# Designing a minibinder against a Poribacteria low-complexity protein

Let us begin with a tyrosine. It sits in a loop of our target, a low-complexity protein from a Poribacteria bacterium, and side chains from two helices of our 64-residue minibinder converge on it.

Here is the target: MARAPQRVKIQPWSVLRFARLREADLSGSDLRFAVLRYADLSQAVLADANLSGAELFGARLCGSDLSGADAREADVRQADLRDATLDGVRFQGAKYDDGSIFPDGFDPAENAMTRVPSPWARGGAGA

And here is the starting binder: QIFTPELAKEIAEEIVKRMKELGSDIMSDALNILSAVIKELKLELTDDEKEEVFDEYFKIRAAQ

Predicted structure:
């Protein structure tokens, strides 16, 4: 049984660690600087959302739609973006590490993202 | 059950163990395992307590 996306009221600086937002409709939402660490956003609709400065460390974004989103300076270290739609996303200055998982064919370095090793990482040699 | 730093470490060690059995280092799997472990122990963890577990988890990974 497929669940229709639920419209969720969210605002800048929201604290949503571990939030269960699977399949949520967050399209066009203003999530600047939101704390979404470890949140489950699998299959969420984030089209045209403003995620600039958002903390997505460890977040699940598998199969999510981020088309046209603003993710500048977002922290996506350890985030799982497998099968996410990233067409037109602005990623300038977004942070990633070796634990970040991107859709096939996506290269974070070619999208102006910055590799920032996590504090526990050993041998943070070369991007 | 009272959540203590020792319990956080014990849960983190169990997550690491199950991650090795699964052959995974993906955070999505670690989150699924946390959910299973706290359910098996009949715990209700706050978001702060869950984050403390993952602080311990990453310390263990860094030591390996």
């Amino acid at each position: 049984m497929a669940r229709a996306p639920q419209r969720v009221k969210i605002q800048p600086w929201s604290v949503l660690r571990f939030a269960r937002l699977r399949e949520a409709d967050l399209s066009g939402s203003d999530l600047r600087f939101a704390v979404l660490r470890y949140a489950d956003l699998s299959q969420a609709v984030l089209a045209d959302a403003n995620l600039s400065g958002a903390e997505l460390f460890g977040a699940r974004l598998c199969g999510s739609d981020l088309s046209g989103a603003d993710a500048r300076e977002a922290d996506v270290r350890q985030a799982d973006l497998r099968d996410a739609t990233l067409d037109g996303v602005r990623f300038q200055g977004a942070k990633y590490d070796d634990g970040s998982i991107f859709p096939d064919g996506f290269d974070p370095a070619e999208n102006a993202m910055t590799r920032v090793p996590s504090p526990w990482a050993r041998g943070g040699a070369g991007a | 059950q009272i959540f203590t730093p020792e319990l956080a470490k014990e849960i983190a060690e169990e997550i690491v163990k199950r991650m090795k059995e699964l052959g995974s280092d993906i955070m999505s799997d670690a989150l699924n395992i946390l959910s299973a472990v706290i359910k098996e122990l009949k715990l209700e963890l706050t978001d702060d307590e869950k984050e403390e577990v993952f602080d311990e988890y990453f310390k263990i990974r860094a030591a390996q």

Every structure and every effect on binding that follows is computed, not measured.

That tyrosine is the target's Tyr38. The surrounding loops carry aromatic Phe18, Phe57 and Trp120, along with charged Arg17, Arg37, Arg60, Asp80 and Arg82. The binder meets them with helix 2, helix 3 and the loop just before helix 2. Each design is made from the best one so far, which we call the parent, and is compared with it.

(1) Grafting F54E+A62L onto the starting binder greatly loosens its predicted grip. Both positions are on helix 3. In the parent, Phe54 rests against the target's Phe18 and Tyr38, while Ala62 touches the target's Trp120 and makes a backbone hydrogen bond with its Arg122. The variant cannot be placed reliably. Burying a carboxylate against aromatic rings is a likely cost, though the larger leucine may also contribute.

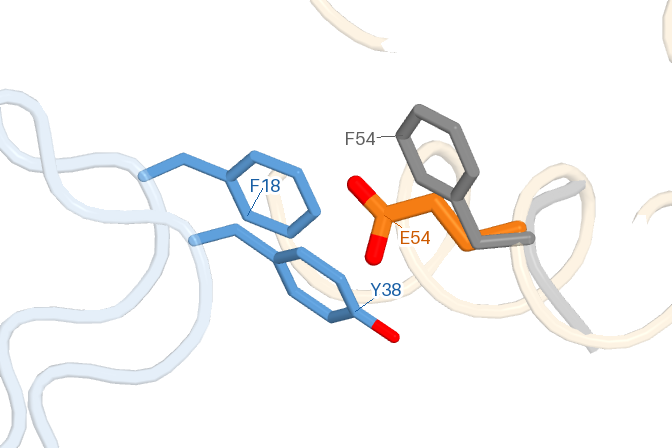
F54E, laid onto the parent's pose beside the target's Phe18 and Tyr38, with the old side chain gray, the new one orange and target residues blue. Dashes in these pictures mark polar contacts in a single prediction; the description keeps to bonds found in a majority of the models.

(2) Per the model, binding moves upward after N32D+F54L, and this design becomes the parent. On helix 2, Asp32 turns a hydrogen bond with the target's Arg60 into a salt bridge. Leu54 covers the target's Phe18 and Tyr38 as phenylalanine does, although the binder's Leu31 loses touch with that Phe18. Adding charge attraction without changing shape is an appealing explanation, but either substitution could be responsible.

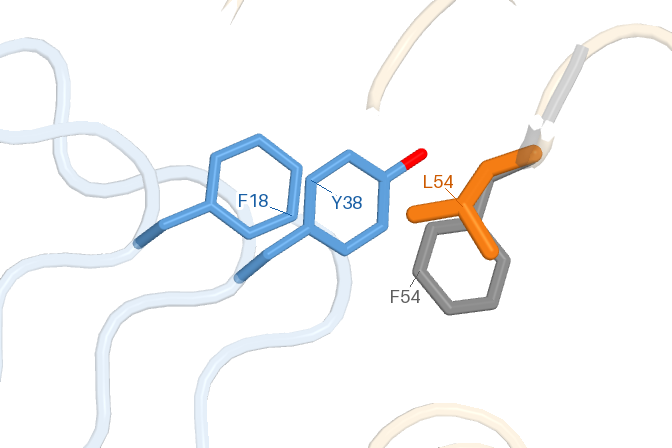
F54L, with the target's Phe18 and Tyr38.

(3) The binder bearing I26E+F58V is predicted to underperform the parent by a wide margin. In the binder's loop, Glu26 keeps isoleucine's contact with the target's Ile101 and pairs with its Arg82, but also approaches its negatively charged Asp80. On helix 3, Val58 still reaches the target's Trp120 but gives up Phe57. Elsewhere, the binder's Ser28 loses its hydrogen bond to Asp80, and its Asp47 gains contact with the target's Arg17. Repulsion and reduced packing probably outweigh the gains.

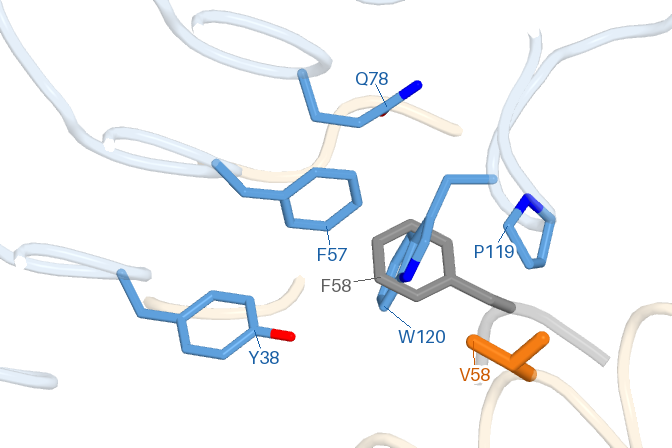
F58V, among the target's Tyr38, Phe57, Gln78 and Trp120.

(4) Putting D47W+D48E into the parent weakens its modelled hold. Near the start of helix 3, Asp47 touches the target's Phe18, and tryptophan extends that contact to Arg17. Next door, Asp48 has a salt bridge with the same arginine, whereas Glu48 finds no lasting partner. Notice that keeping the charge does not keep the interaction: an extra methylene, or the bulky new neighbour, may displace the carboxylate.

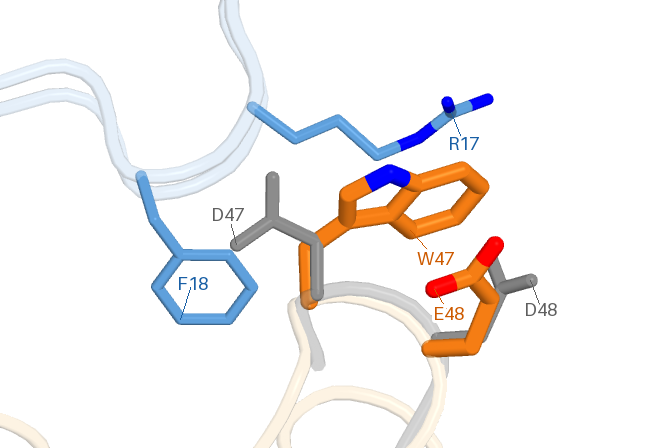
D47W+D48E, beside the target's Arg17 and Phe18.

(5) Computed binding falls far below the parent's after M27K+S28Y. On helix 2 of the parent, Met27 nestles against the target's Tyr38, Gly58 and Gln78, while Ser28 hydrogen-bonds to the target's Asp80 and has a backbone hydrogen bond with its Arg60. We have no trustworthy pose for the variant. Lysine may bring charge into a packed spot, and tyrosine may be too large for serine's place.

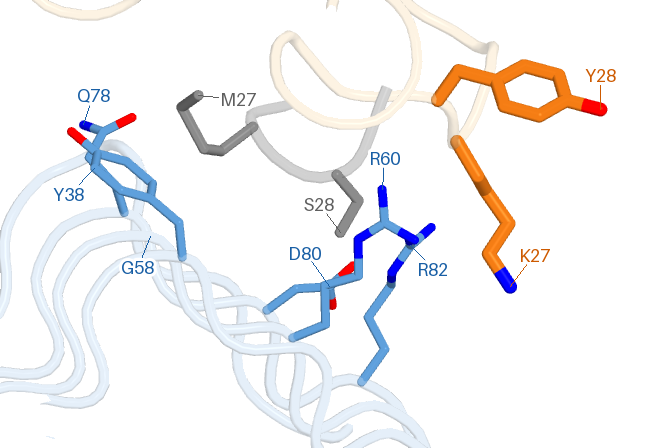
M27K+S28Y, overlaid on the parent's pose near the target's Tyr38, Gly58, Arg60, Gln78 and Asp80.

(6) The design carrying D47N+L54W does far worse than the parent in the prediction. The parent's Asp47 and Leu54 both lean on the target's Phe18, and the leucine also meets Tyr38. Where the replacements sit is uncertain, because no convincing complex emerges. Since leucine and phenylalanine both fit at position 54, we might infer that an indole overfills the space, although removing the charge at 47 could matter too.

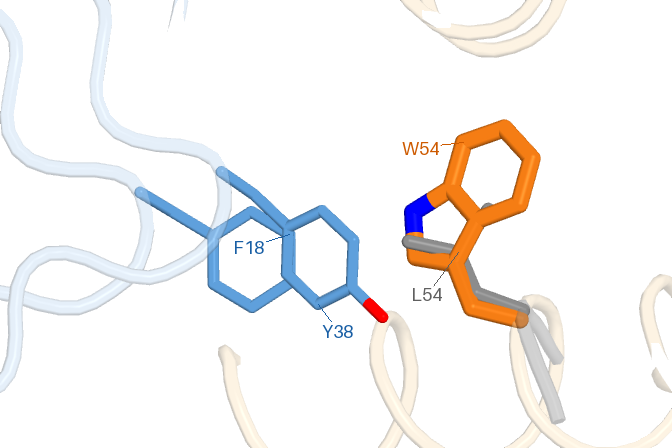
L54W, with the target's Phe18 and Tyr38.

(7) Introducing D48S+E51P sharply loosens the parent's expected grip. The binder's Glu51, on helix 3, forms salt bridges with the target's Arg17 and Arg37 and lies against its Phe18 and Tyr38; the binder's Asp48 also pairs with Arg17. The variant lacks both acids and has no dependable placement. Proline also tends to disrupt a helix, so the damage may involve backbone shape as well as charge.

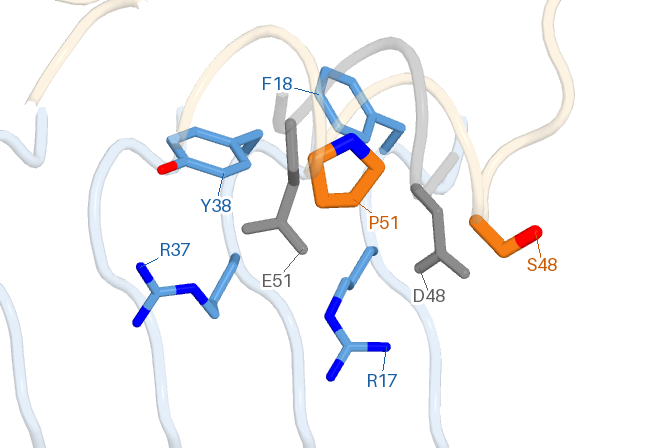
D48S+E51P, with the target's Arg17, Phe18, Arg37 and Tyr38.

(8) According to the model, binding drops steeply from the parent's level after E51Y+A62V. Tyr51 still lies against the target's Phe18 and Tyr38, but the salt bridges give way to simple packing with Arg17 and a hydrogen bond with Arg37. Val62 touches the target's Trp120, just as alanine does. The partners are the same, which suggests that what is missed is the negative charge at 51.

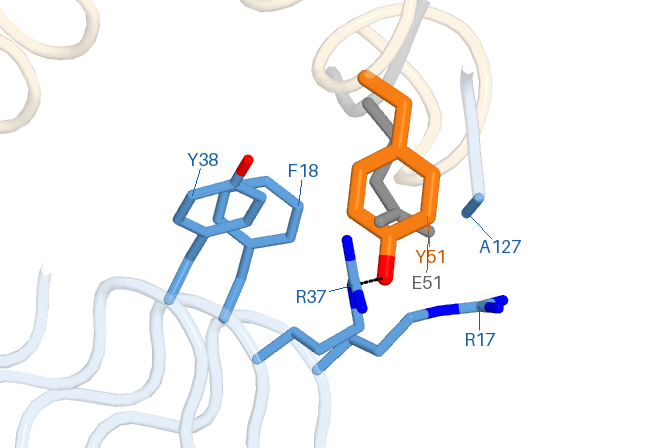
E51Y, among the target's Arg17, Phe18, Arg37 and Tyr38.

(9) The binder bearing I2P+S28T is predicted to perform much like the parent, which we keep. Position 2, in a binder loop, has no stable contact with the target either way. Thr28 preserves the hydrogen bond to the target's Asp80 and rests against its Arg60 in place of the backbone hydrogen bond. A small side chain with a hydroxyl seems to be enough here.

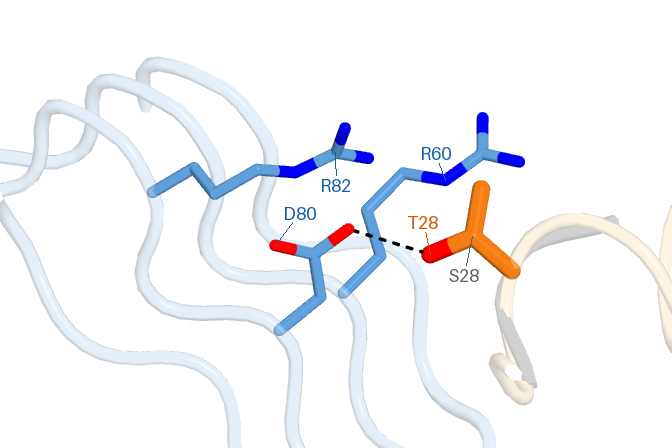
S28T, beside the target's Arg60, Asp80 and Arg82.

(10) Grafting K50M+F58W onto the parent tightens its predicted grip, and both substitutions carry forward. On helix 3, Met50 touches the target's Phe18 as lysine does, but without a positive charge near an arginine-rich surface. Trp58 retains the packing against the target's Phe57 and Trp120, adds Gln78, and hydrogen-bonds to Tyr38. An indole offers a broader face and an NH donor, which plausibly helps, though methionine may share the credit.

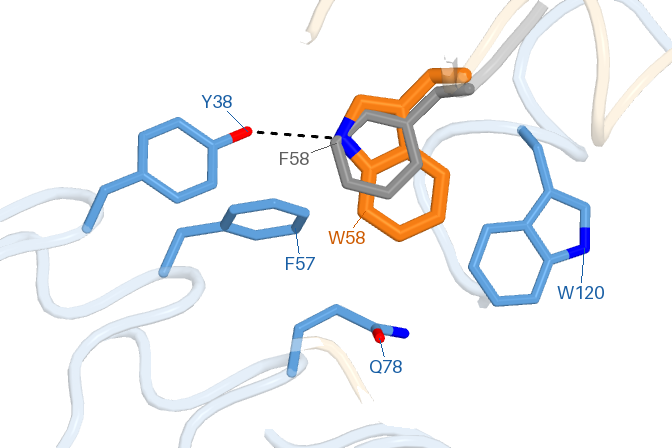
F58W, among the target's Tyr38, Phe57, Gln78 and Trp120.

(11) Modelled binding moves far downward from this new parent after L31D+W58Q. Leu31, on helix 2, lies against the target's Tyr38 and Arg60, and Trp58 makes the contacts we have just seen. With both replaced by smaller polar residues, the binder finds no well-defined position. Aspartate might seem a natural partner for that arginine, but the loss of nonpolar surface on both helices probably dominates.

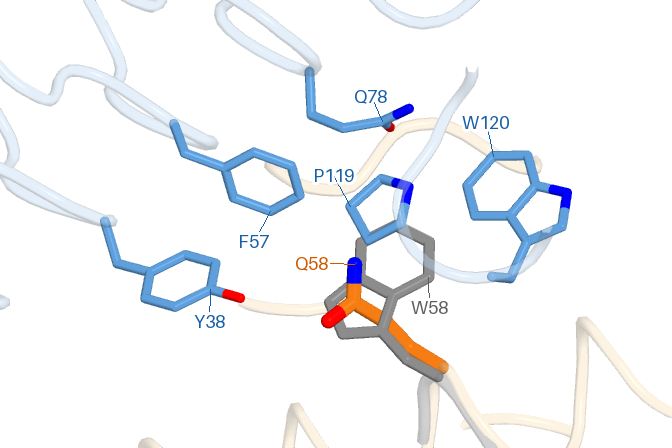
W58Q, laid onto the parent's pose with the target's Tyr38, Phe57, Gln78 and Trp120.

(12) The design with I26Q+D48W falls far short of the parent in computed binding. Gln26 still touches the target's Ile101, though an amide is a less natural match for a hydrocarbon than isoleucine is. Trp48 leans on the target's Arg17, where aspartate makes a salt bridge. Each position keeps its neighbour, so the likely problem is poorer chemical matching at one or both.

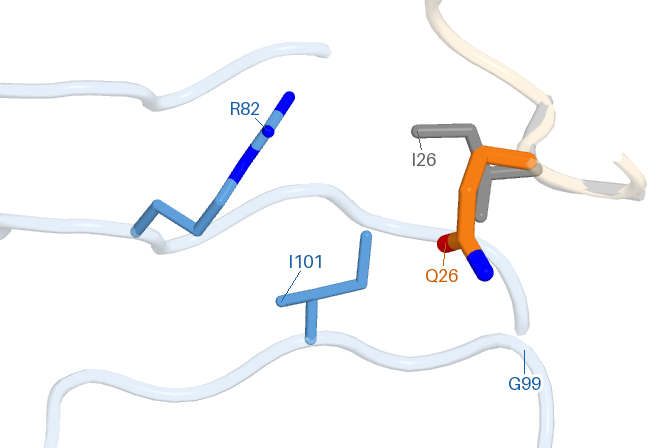
I26Q, near the target's Arg82, Gly99 and Ile101.

(13) Placing L54F+W58F in the parent loosens its predicted hold. Both substitutions restore starting residues. Phe54 meets the target's Phe18 and Tyr38, as leucine does. Phe58 keeps the target's Phe57, Gln78 and Trp120 but cannot hydrogen-bond to Tyr38, and the binder's Met27 picks up contact with the target's Gly58. This supports Leu54 and Trp58 as a pair, with the indole's hydrogen bond a plausible reason.

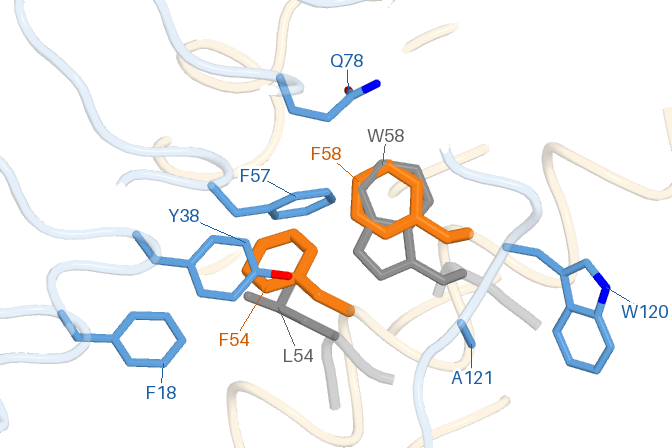
L54F+W58F, with the target's Phe18, Tyr38, Phe57, Gln78 and Trp120.

(14) Per the model, binding rises after L41K+D47A, giving us a new parent. Position 41, on helix 2, makes no persistent contact with the target as leucine or as lysine. Ala47 touches the target's Arg17, whereas aspartate touches its Phe18. These contacts do not really explain the gain. Alanine's preference for helices, or a more solvent-friendly residue at 41, might help indirectly.

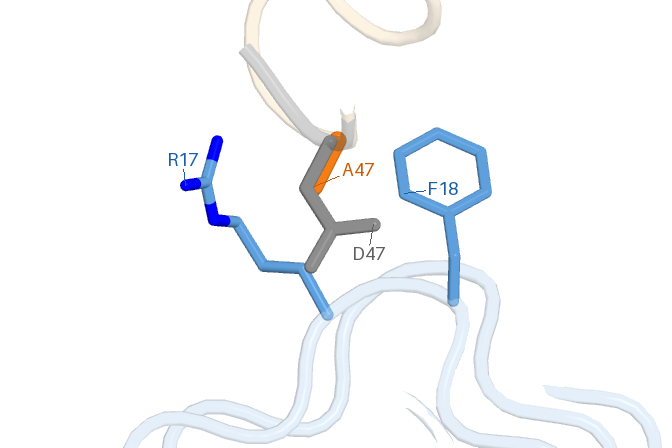
D47A, beside the target's Arg17 and Phe18.

(15) The binder bearing L54P+R61M is expected to underperform the parent severely. On helix 3, the parent's Arg61 has no regular partner on the target, while its Leu54 sits against the target's Phe18 and Tyr38. The variant's binding mode is unresolved. Proline is the stronger suspect, since it removes leucine's reach and can kink the helix in the middle of the interface.

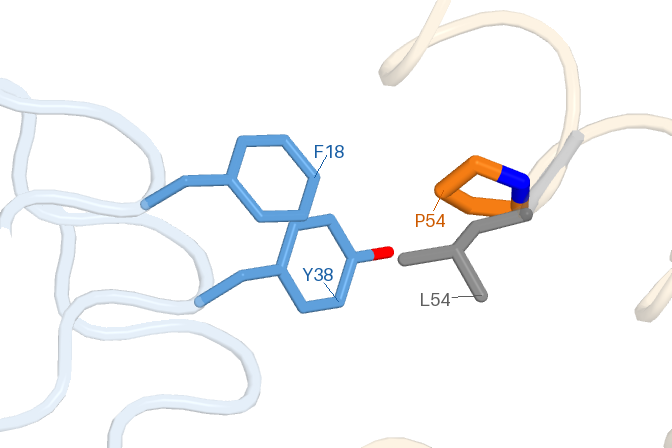
L54P, overlaid on the parent's pose beside the target's Phe18 and Tyr38.

(16) Adding A47V+E51F to the parent greatly weakens its computed grip. The parent's Ala47 touches the target's Arg17, and its Glu51 pairs with that arginine and Arg37. No reliable pose shows what the replacements do. Phenylalanine could suit the nearby rings but cannot form a salt bridge. As with proline and tyrosine at 51, lost charge fits the result, although valine's part is not separated out.

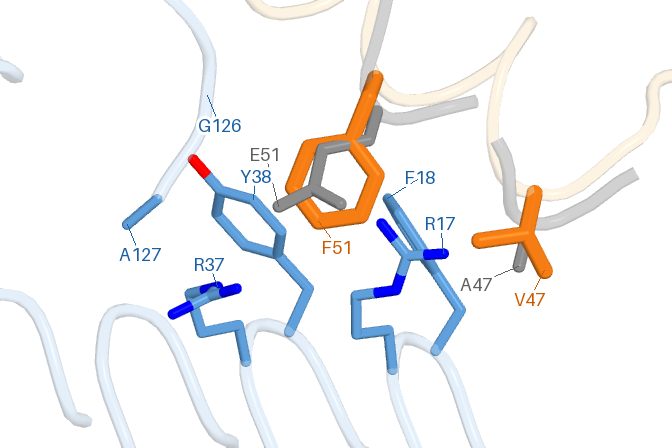
A47V+E51F, with the target's Arg17, Phe18, Arg37 and Tyr38.

(17) Predicted binding sinks far below the parent's after S28D+L31D. The variant cannot be positioned with confidence, so we reason from the parent. There, Ser28 hydrogen-bonds to the target's Asp80, which would probably repel an aspartate. Leu31 covers the target's Tyr38 and Arg60, and an acid would sacrifice that nonpolar packing. Having an arginine nearby is apparently not enough to make these acids welcome together.

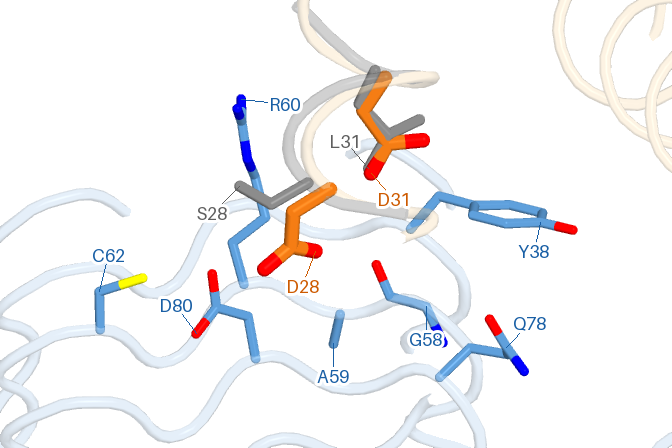
S28D+L31D, laid onto the parent's pose near the target's Tyr38, Arg60, Gln78 and Asp80.

The best design overall is therefore design 14, which carries N32D+L41K+D47A+K50M+F54L+F58W. Its interface is modelled with confidence, and its predicted binding is far better than the starting binder's.

Here is its sequence: QIFTPELAKEIAEEIVKRMKELGSDIMSDALDILSAVIKEKKLELTADEMEEVLDEYWKIRAAQ

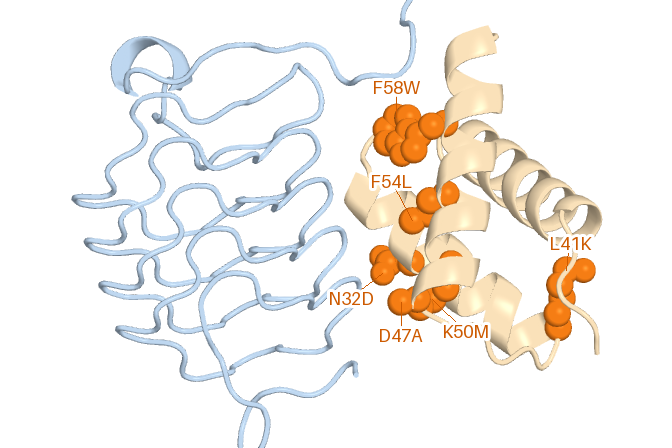
The whole final complex, with the target pale blue, the binder pale orange and side chains that differ from the start as orange spheres.

So what does this target want from a binder? Because the substitutions come in pairs, our reading of any single position is an inference. Over the target's aromatic residues, the predictions favor a nonpolar face built from the binder's Met27, Leu31, Met50 and Leu54, with Trp58 reaching the target's Phe57 and Trp120 and hydrogen-bonding to its Tyr38. The binder's Ile26 extends that face to the target's Ile101.

Around it, they favor well-placed acids on the binder: Glu51 for the target's Arg17 and Arg37, Asp48 for Arg17, and Asp32 for Arg60. Binder position 28 suits serine or threonine opposite the target's Asp80, and alanine suffices at 47.

They disfavor proline within helix 3, acids facing the target's Asp80, charged residues at binder positions 27, 31 and 54, tryptophan at 54, a smaller side chain at 58, and trading a salt bridge for aromatic bulk.